# A nanobody against bacterial acylphosphatase

Target, a bacterial acylphosphatase: MSETRYFRVSGTVQGVGFRVATQQTARRLSLAGWVRNRADGDVELVAAGKPRALDELTDWLHAGPAAARVTHVAVETGAPASSPDLADPFAVI

Starting nanobody (VHH): QVQLQESGGGLVQAGGSLRLSCAASGNSFDLYYMGWYRQAPGKEREFVAAIFLYGTTNYADSVKGRFTISRDNAKNTVYLQMNSLKPEDTAVYYCASGKGKYWGQGTQVTVSS

Co-folded model of the target and the binder:
């Protein structure tokens, strides 16, 4: 069984290795999807796979890499309309 | 804001077990990552264990295999199961949230020989 989640991560999250660290974590968890920077300073991502792996990713996103300062994580079921196709393996875009 | 209330401390013989509880209230982001620290007399406060909302855990090397952190999200309560206790585990144990932003008052754990 597979689930898709969309995440929006706020804080000091760009320019701190967040996207690469997210890719590494998602790949370790066998999740497909993508991560990218937003113009407003947030990081956004879509991840798909086993619910337990998505839960573990959600925990990880609340911390991020050492240089990041996460202040909020919004989580939604599914992917936004017109979002990029899921990459396998998980990709930075 | 966040309120943290520890319980379960006490006196126990070496090799024994004790279970600490931390009842929490506050906003969901500040309670997402919760844990335990300890401070022995004359020493700096040190990390013991922590747990994220979905159960990802971290442990100090000195307690791995002996201590287990868990949480009951319906009760907003975090637990520390301490097994195979040693005199070196004697300390005041503090519940913490928000990576040290909020602290409880502490509960004394004393392990006798």
């Amino acid at each position: 069984m597979s689930e898709t989640r969309y995440f929006r991560v706020s804080g000091t999250v760009q320019g701190v290795g967040f996207r690469v660290a997210t890719q590494q974590t998602a790949r370790r968890l066998s999740l497909a999807g993508w991560v990218r920077n937003r113009a407003d300073g947030d990081v956004e991502l879509v991840a798909a796979g086993k619910p337990r792996a998505l839960d573990e990713l959600t925990d990880w996103l609340h911390a991020g890499p050492a240089a990041a300062r996460v202040t909020h994580v919004a989580v939604e079921t599914g992917a936004p309309a017109s979002s990029p196709d899921l990459a396998d393996p998980f990709a930075v875009i | 804001q966040v309120q943290l209330q520890e319980s379960g401390g006490g006196l126990v013989q070496a090799g024994g077990s004790l279970r600490l509880s931390c009842a929490a209230s506050g906003n969901s982001f500040d309670l997402y990552y919760m844990g335990w620290y300890r401070q022995a007399p004359g020493k700096e406060r040190e990390f013991v264990a922590a747990i994220f909302l979905y159960g990802t855990t971290n442990y100090a090397d000195s307690v791995k295999g002996r201590f287990t952190i868990s949480r009951d999200n319906a009760k907003n309560t975090v637990y520390l199961q301490m097994n195979s206790l040693k005199p070196e585990d004697t300390a005041v144990y503090y519940c913490a949230s928000g990576k040290g932003k909020y602290w409880g008052q502490g509960t004394q754990v004393t392990v006798s020989s």

## The site

The site spans a target helix carrying D55, T58, D59, H62 and A63, and a strand carrying T71, H72 and V73. In the binder's CDR1, F29 bridges the two, while Y32 sits against the helix. In its CDR2, F52, Y54, G55 and T56 surround target D59. Numbering is sequential along each chain, not by an antibody scheme.

All structures and effects here come from computer prediction, with nothing measured in a lab.

## The three loops along the helix

Status of Y32H/N58D: predicted affinity improves over the starting design. Binder Y32 lies against target D59 and H62 but hydrogen-bonds only to D59. Histidine, whose ring can donate and accept, bonds to both. Binder position 58 has no steady contact either way, so H32 is the likelier contributor, though it is not tested alone. Binder G55 loses its backbone bond to target D59. Both replacements enter the working design.

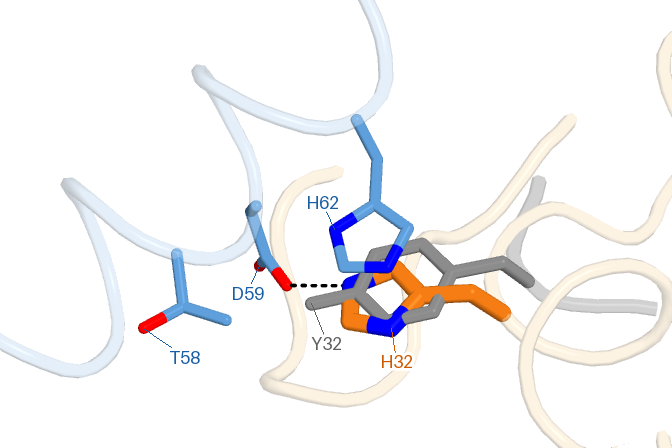
Y32H beside target T58, D59 and H62, with the old side chain gray, the new one orange and target residues blue. The close-ups each come from a single predicted structure, whose polar contacts are dashed; only those that persist from model to model count as bonds in the text.

F52S/Y54P on the target: a large predicted impairment. Binder F52 covers target D59, H62 and A63, while Y54 covers target D55, T58 and D59. The candidate has no reliable pose, plausibly because both rings go and proline lacks the backbone NH to bond to D59.

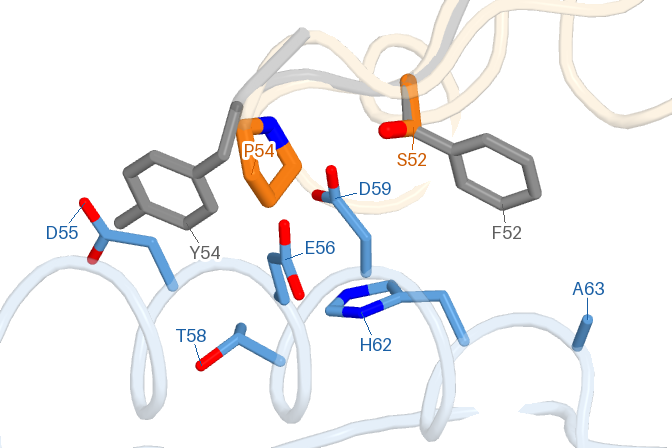
F52S/Y54P laid onto the earlier pose, with target D55, E56, T58, D59, H62 and A63.

If T56V/K99R is applied, binding is expected to fall steeply. Binder T56 bonds to target D59 through both backbone and side chain, whereas K99 in CDR3 only grazes target H62 and A63. Valine's lack of a hydroxyl may matter, but no dependable complex emerges to show it.

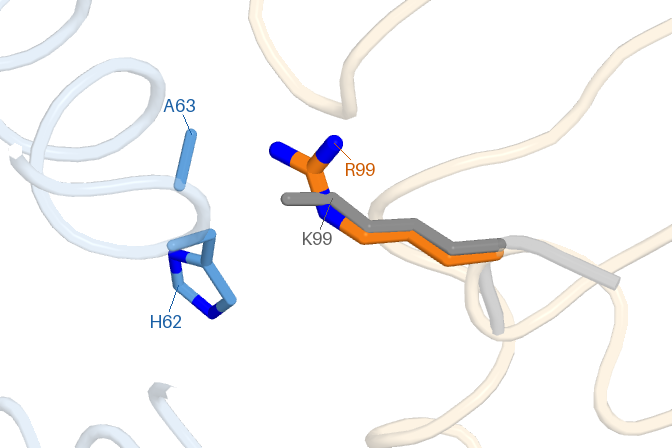
K99R laid onto the earlier pose, near target H62 and A63.

Status of F29Y/H32T: computed affinity is greatly diminished. Binder F29 rests on target H62, V70, T71 and H72, where tyrosine would add a hydroxyl. Threonine is probably too short to reproduce the bonds from binder H32 to target D59 and H62. The new placement is uncertain.

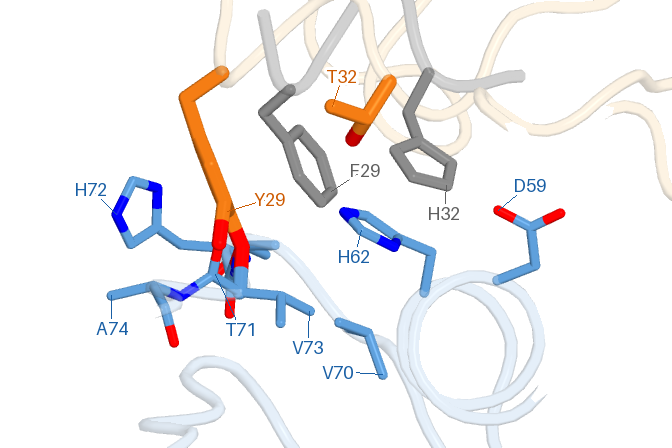
F29Y/H32T with target D59, H62 and V70 through A74.

## Around binder positions 53 and 54

L53I/Y54D on the target: a severe impairment is predicted. Binder L53 only brushes target D59, but Y54D trades a packed ring for a carboxylate beside target D55 and D59. Charge repulsion is a reasonable inference, although the pose is unresolved.

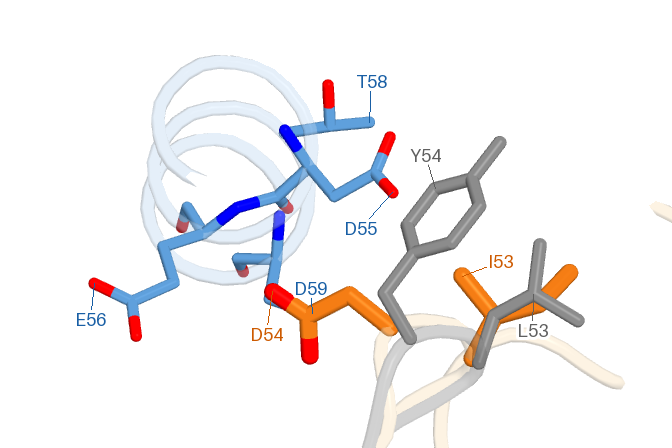
L53I/Y54D laid onto the earlier pose, with target D55, E56, T58 and D59.

With H32T/L53Y applied, modelled binding drops sharply, and no clear arrangement remains. The candidate enlarges a marginal residue and again removes the histidine linking target D59 and H62. Both H32T candidates fare poorly, which suggests that the link matters without isolating it.

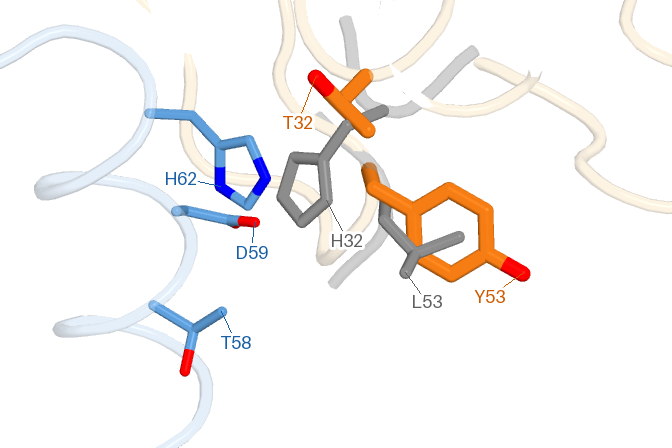
H32T/L53Y with target T58, D59 and H62.

Status of L53P/K99G: predicted affinity is far below the working design's. Both original residues scarcely reach the target, so their contacts do not explain the loss of a defined pose. Rigid proline and flexible glycine may alter the shapes of the loops.

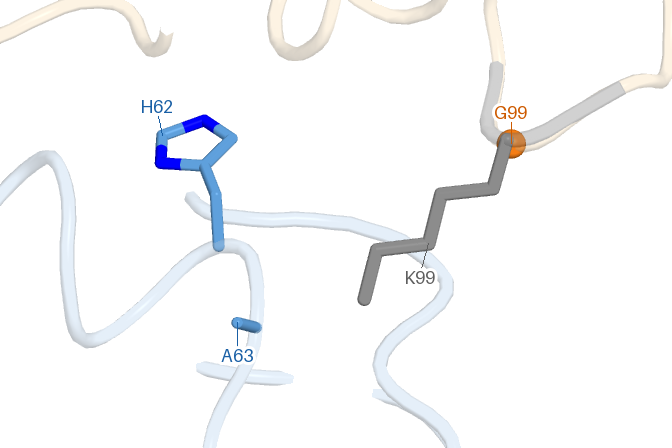
K99G laid onto the earlier pose, near target H62 and A63.

Y54F/T56D on the target: a major predicted setback, with no trustworthy pose. Phenylalanine retains the ring that meets target D55, T58 and D59, losing only a hydroxyl. Aspartate puts a negative charge where binder T56 bonds to target D59, so repulsion is again a suspect.

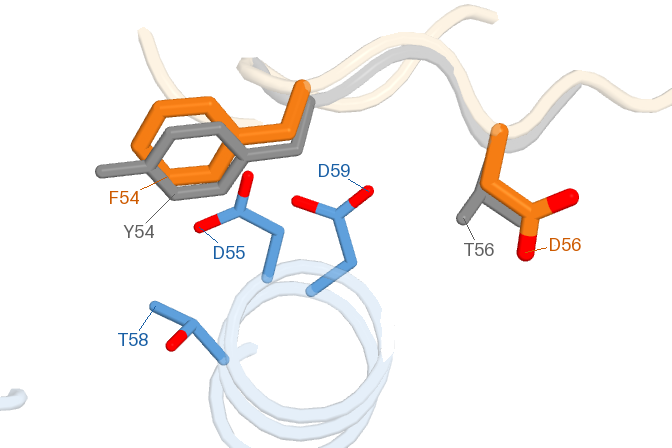
Y54F/T56D laid onto the earlier pose, with target D55, T58 and D59.

If the binder takes F29T/Y54W, binding is expected to go down substantially. Threonine offers less surface than binder F29 to target H62 and the strand, and tryptophan may be too bulky for the place binder Y54 occupies on the helix. Neither idea can be checked, as the geometry is unsettled.

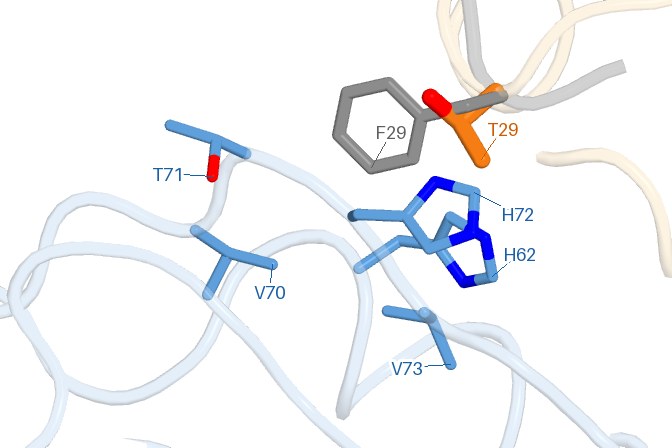
F29T laid onto the earlier pose, with target H62 and V70 through V73.

Status of F52R/Y54K: computed affinity is much reduced, and the binder has no convincing placement. Positive charges might seem suited to target D55 and D59, but these replace two rings lying on the helix. Flexible, charged chains appear to be poor substitutes for that packing.

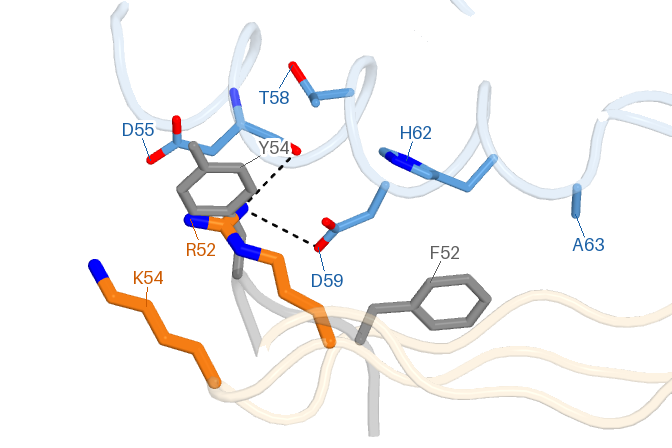
F52R/Y54K with target D55, T58, D59, H62 and A63.

## CDR1 and the strand

F29I/H32N on the target: a large loss is predicted. Isoleucine stays hydrophobic but lacks the flat ring that meets target H62 and the strand. Asparagine can form hydrogen bonds, yet may not span target D59 and H62 as histidine does. The new contacts cannot be assigned reliably.

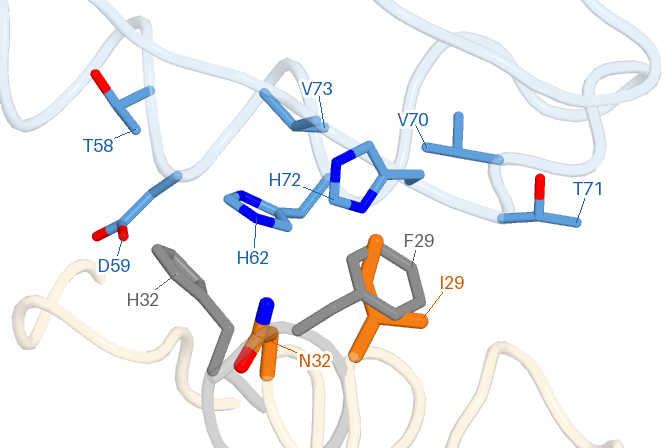
F29I/H32N with target T58, D59, H62 and V70 through V73.

If F29N/T56R is applied, predicted binding rises greatly. Binder N29 gives up the ring's contacts with target H62, V70 and T71, stays against H72, and gains a hydrogen bond to the backbone of target V73. A small amide is well suited to pairing with an exposed strand backbone.

Binder R56 loses threonine's side-chain bond to target D59 but keeps the backbone bond and packing, and binder G55 regains its own backbone bond to D59. Arginine's charge may suit the acidic helix, though no salt bridge appears. Credit belongs to the pair, and both join the working design.

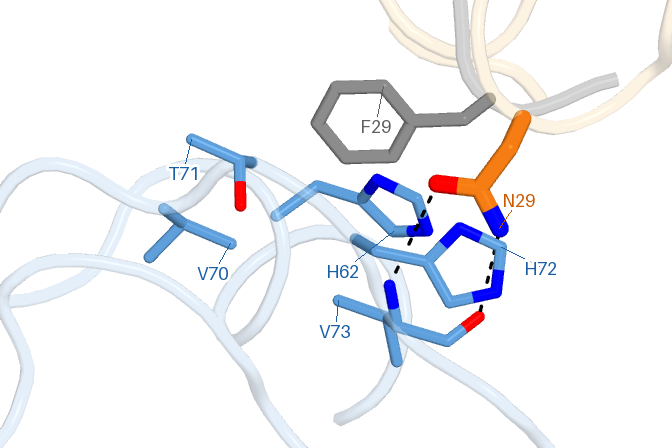
F29N with target H62 and V70 through V73.

Status of N29Y/H32N: modelled affinity falls far below the updated working design's, leaving no dependable pose. The candidate removes both the amide bonded to target V73 and the ring bonded to target D59 and H62, probably disturbing both CDR1 attachments.

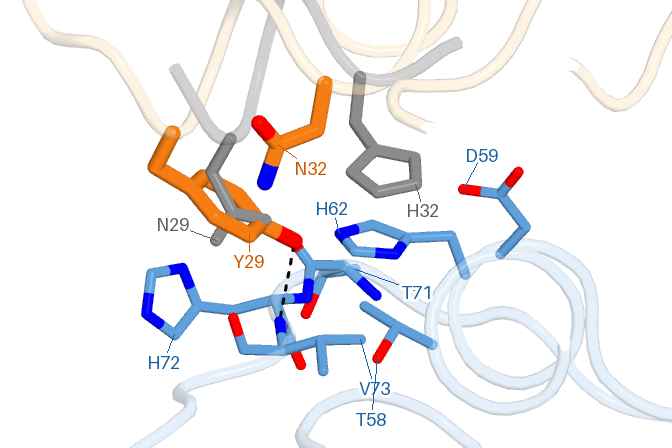
N29Y/H32N with target T58, D59, H62 and T71 through V73.

## CDR2 around target D59

L53F/G55H on the target: a predicted improvement. Binder F53 only skims target D59, as leucine does, and binder H55 keeps glycine's backbone bond to it. These unchanged contacts do not explain the gain. Both replacements are carried forward.

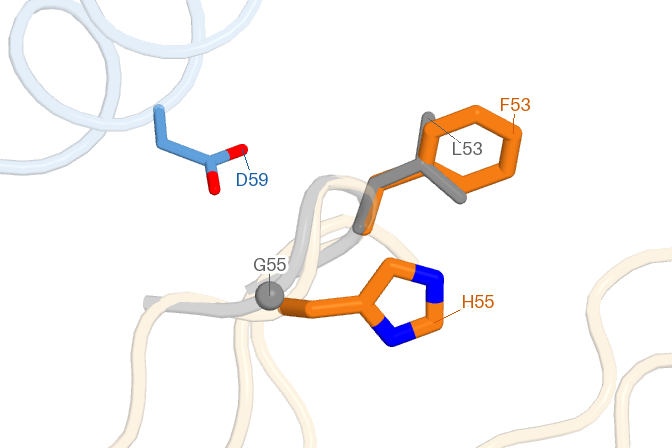
L53F/G55H beside target D59.

With Y54F/R56K applied, binding is expected to weaken greatly. Binder F54 keeps its contacts with target D55 and D59 but loses T58. Binder K56 leaves target D59 and lies near the like charge of target R28. Elsewhere, binder F52 loses target H62, and binder H55 loses its bond to target D59. Binder K99 moves its hydrogen bond from the backbone of target H62 to that of A63. Two conservative replacements thus seem to shift the wider interface.

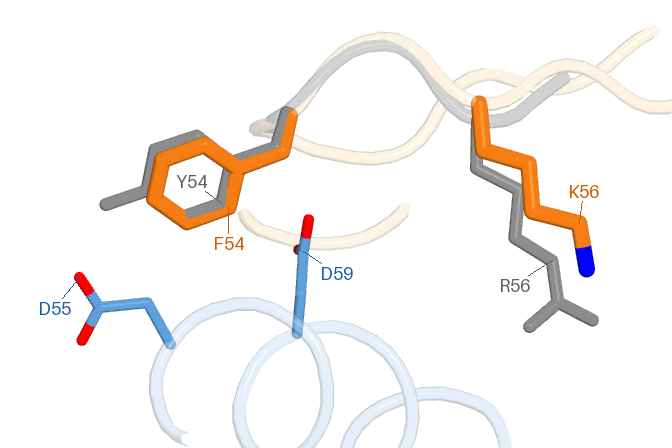
Y54F/R56K with target D55 and D59, the old binder laid onto the new pose.

Status of F52T/H55E: predicted affinity is sharply diminished, with no settled complex. Threonine removes the ring covering target D59, H62 and A63. Glutamate could in principle keep the backbone bond from binder position 55, but its charge may repel target D59.

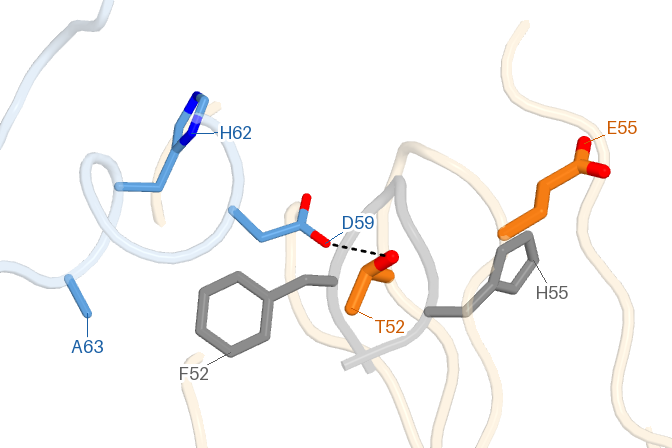
F52T/H55E with target D59, H62 and A63.

## The whole interface

The best design carries F29N/Y32H/L53F/G55H/T56R/N58D. Its interface is modelled with confidence, and it is predicted to bind far better than the starting nanobody.

Final sequence: QVQLQESGGGLVQAGGSLRLSCAASGNSNDLHYMGWYRQAPGKEREFVAAIFFYHRTDYADSVKGRFTISRDNAKNTVYLQMNSLKPEDTAVYYCASGKGKYWGQGTQVTVSS

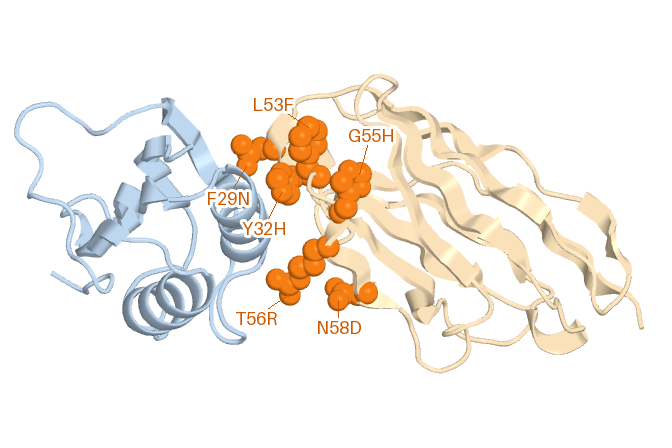
The final complex, target pale blue and binder pale orange, with side chains that differ from the start as orange spheres.

The predictions favor a binder that surrounds target D59 with hydrogen bonds, from the backbone at binder positions 54 to 56 and from histidine at 32, which also bonds to target H62. They favor phenylalanine at binder position 52 and tyrosine at 54 for covering the helix, and a small amide at 29 for target H72 and the V73 backbone, together with arginine at 56. Binder K99 adds a bond to the backbone of target H62, while binder F53 and H55 help as a pair for unclear reasons.

The predictions disfavor acidic side chains at binder positions 54 to 56, proline in CDR2, and removal of the rings at 32, 52 or 54. Even aromatic substitutes for binder Y54 appear only in much poorer candidates. Since every candidate changes two residues, these single-position preferences remain inferences.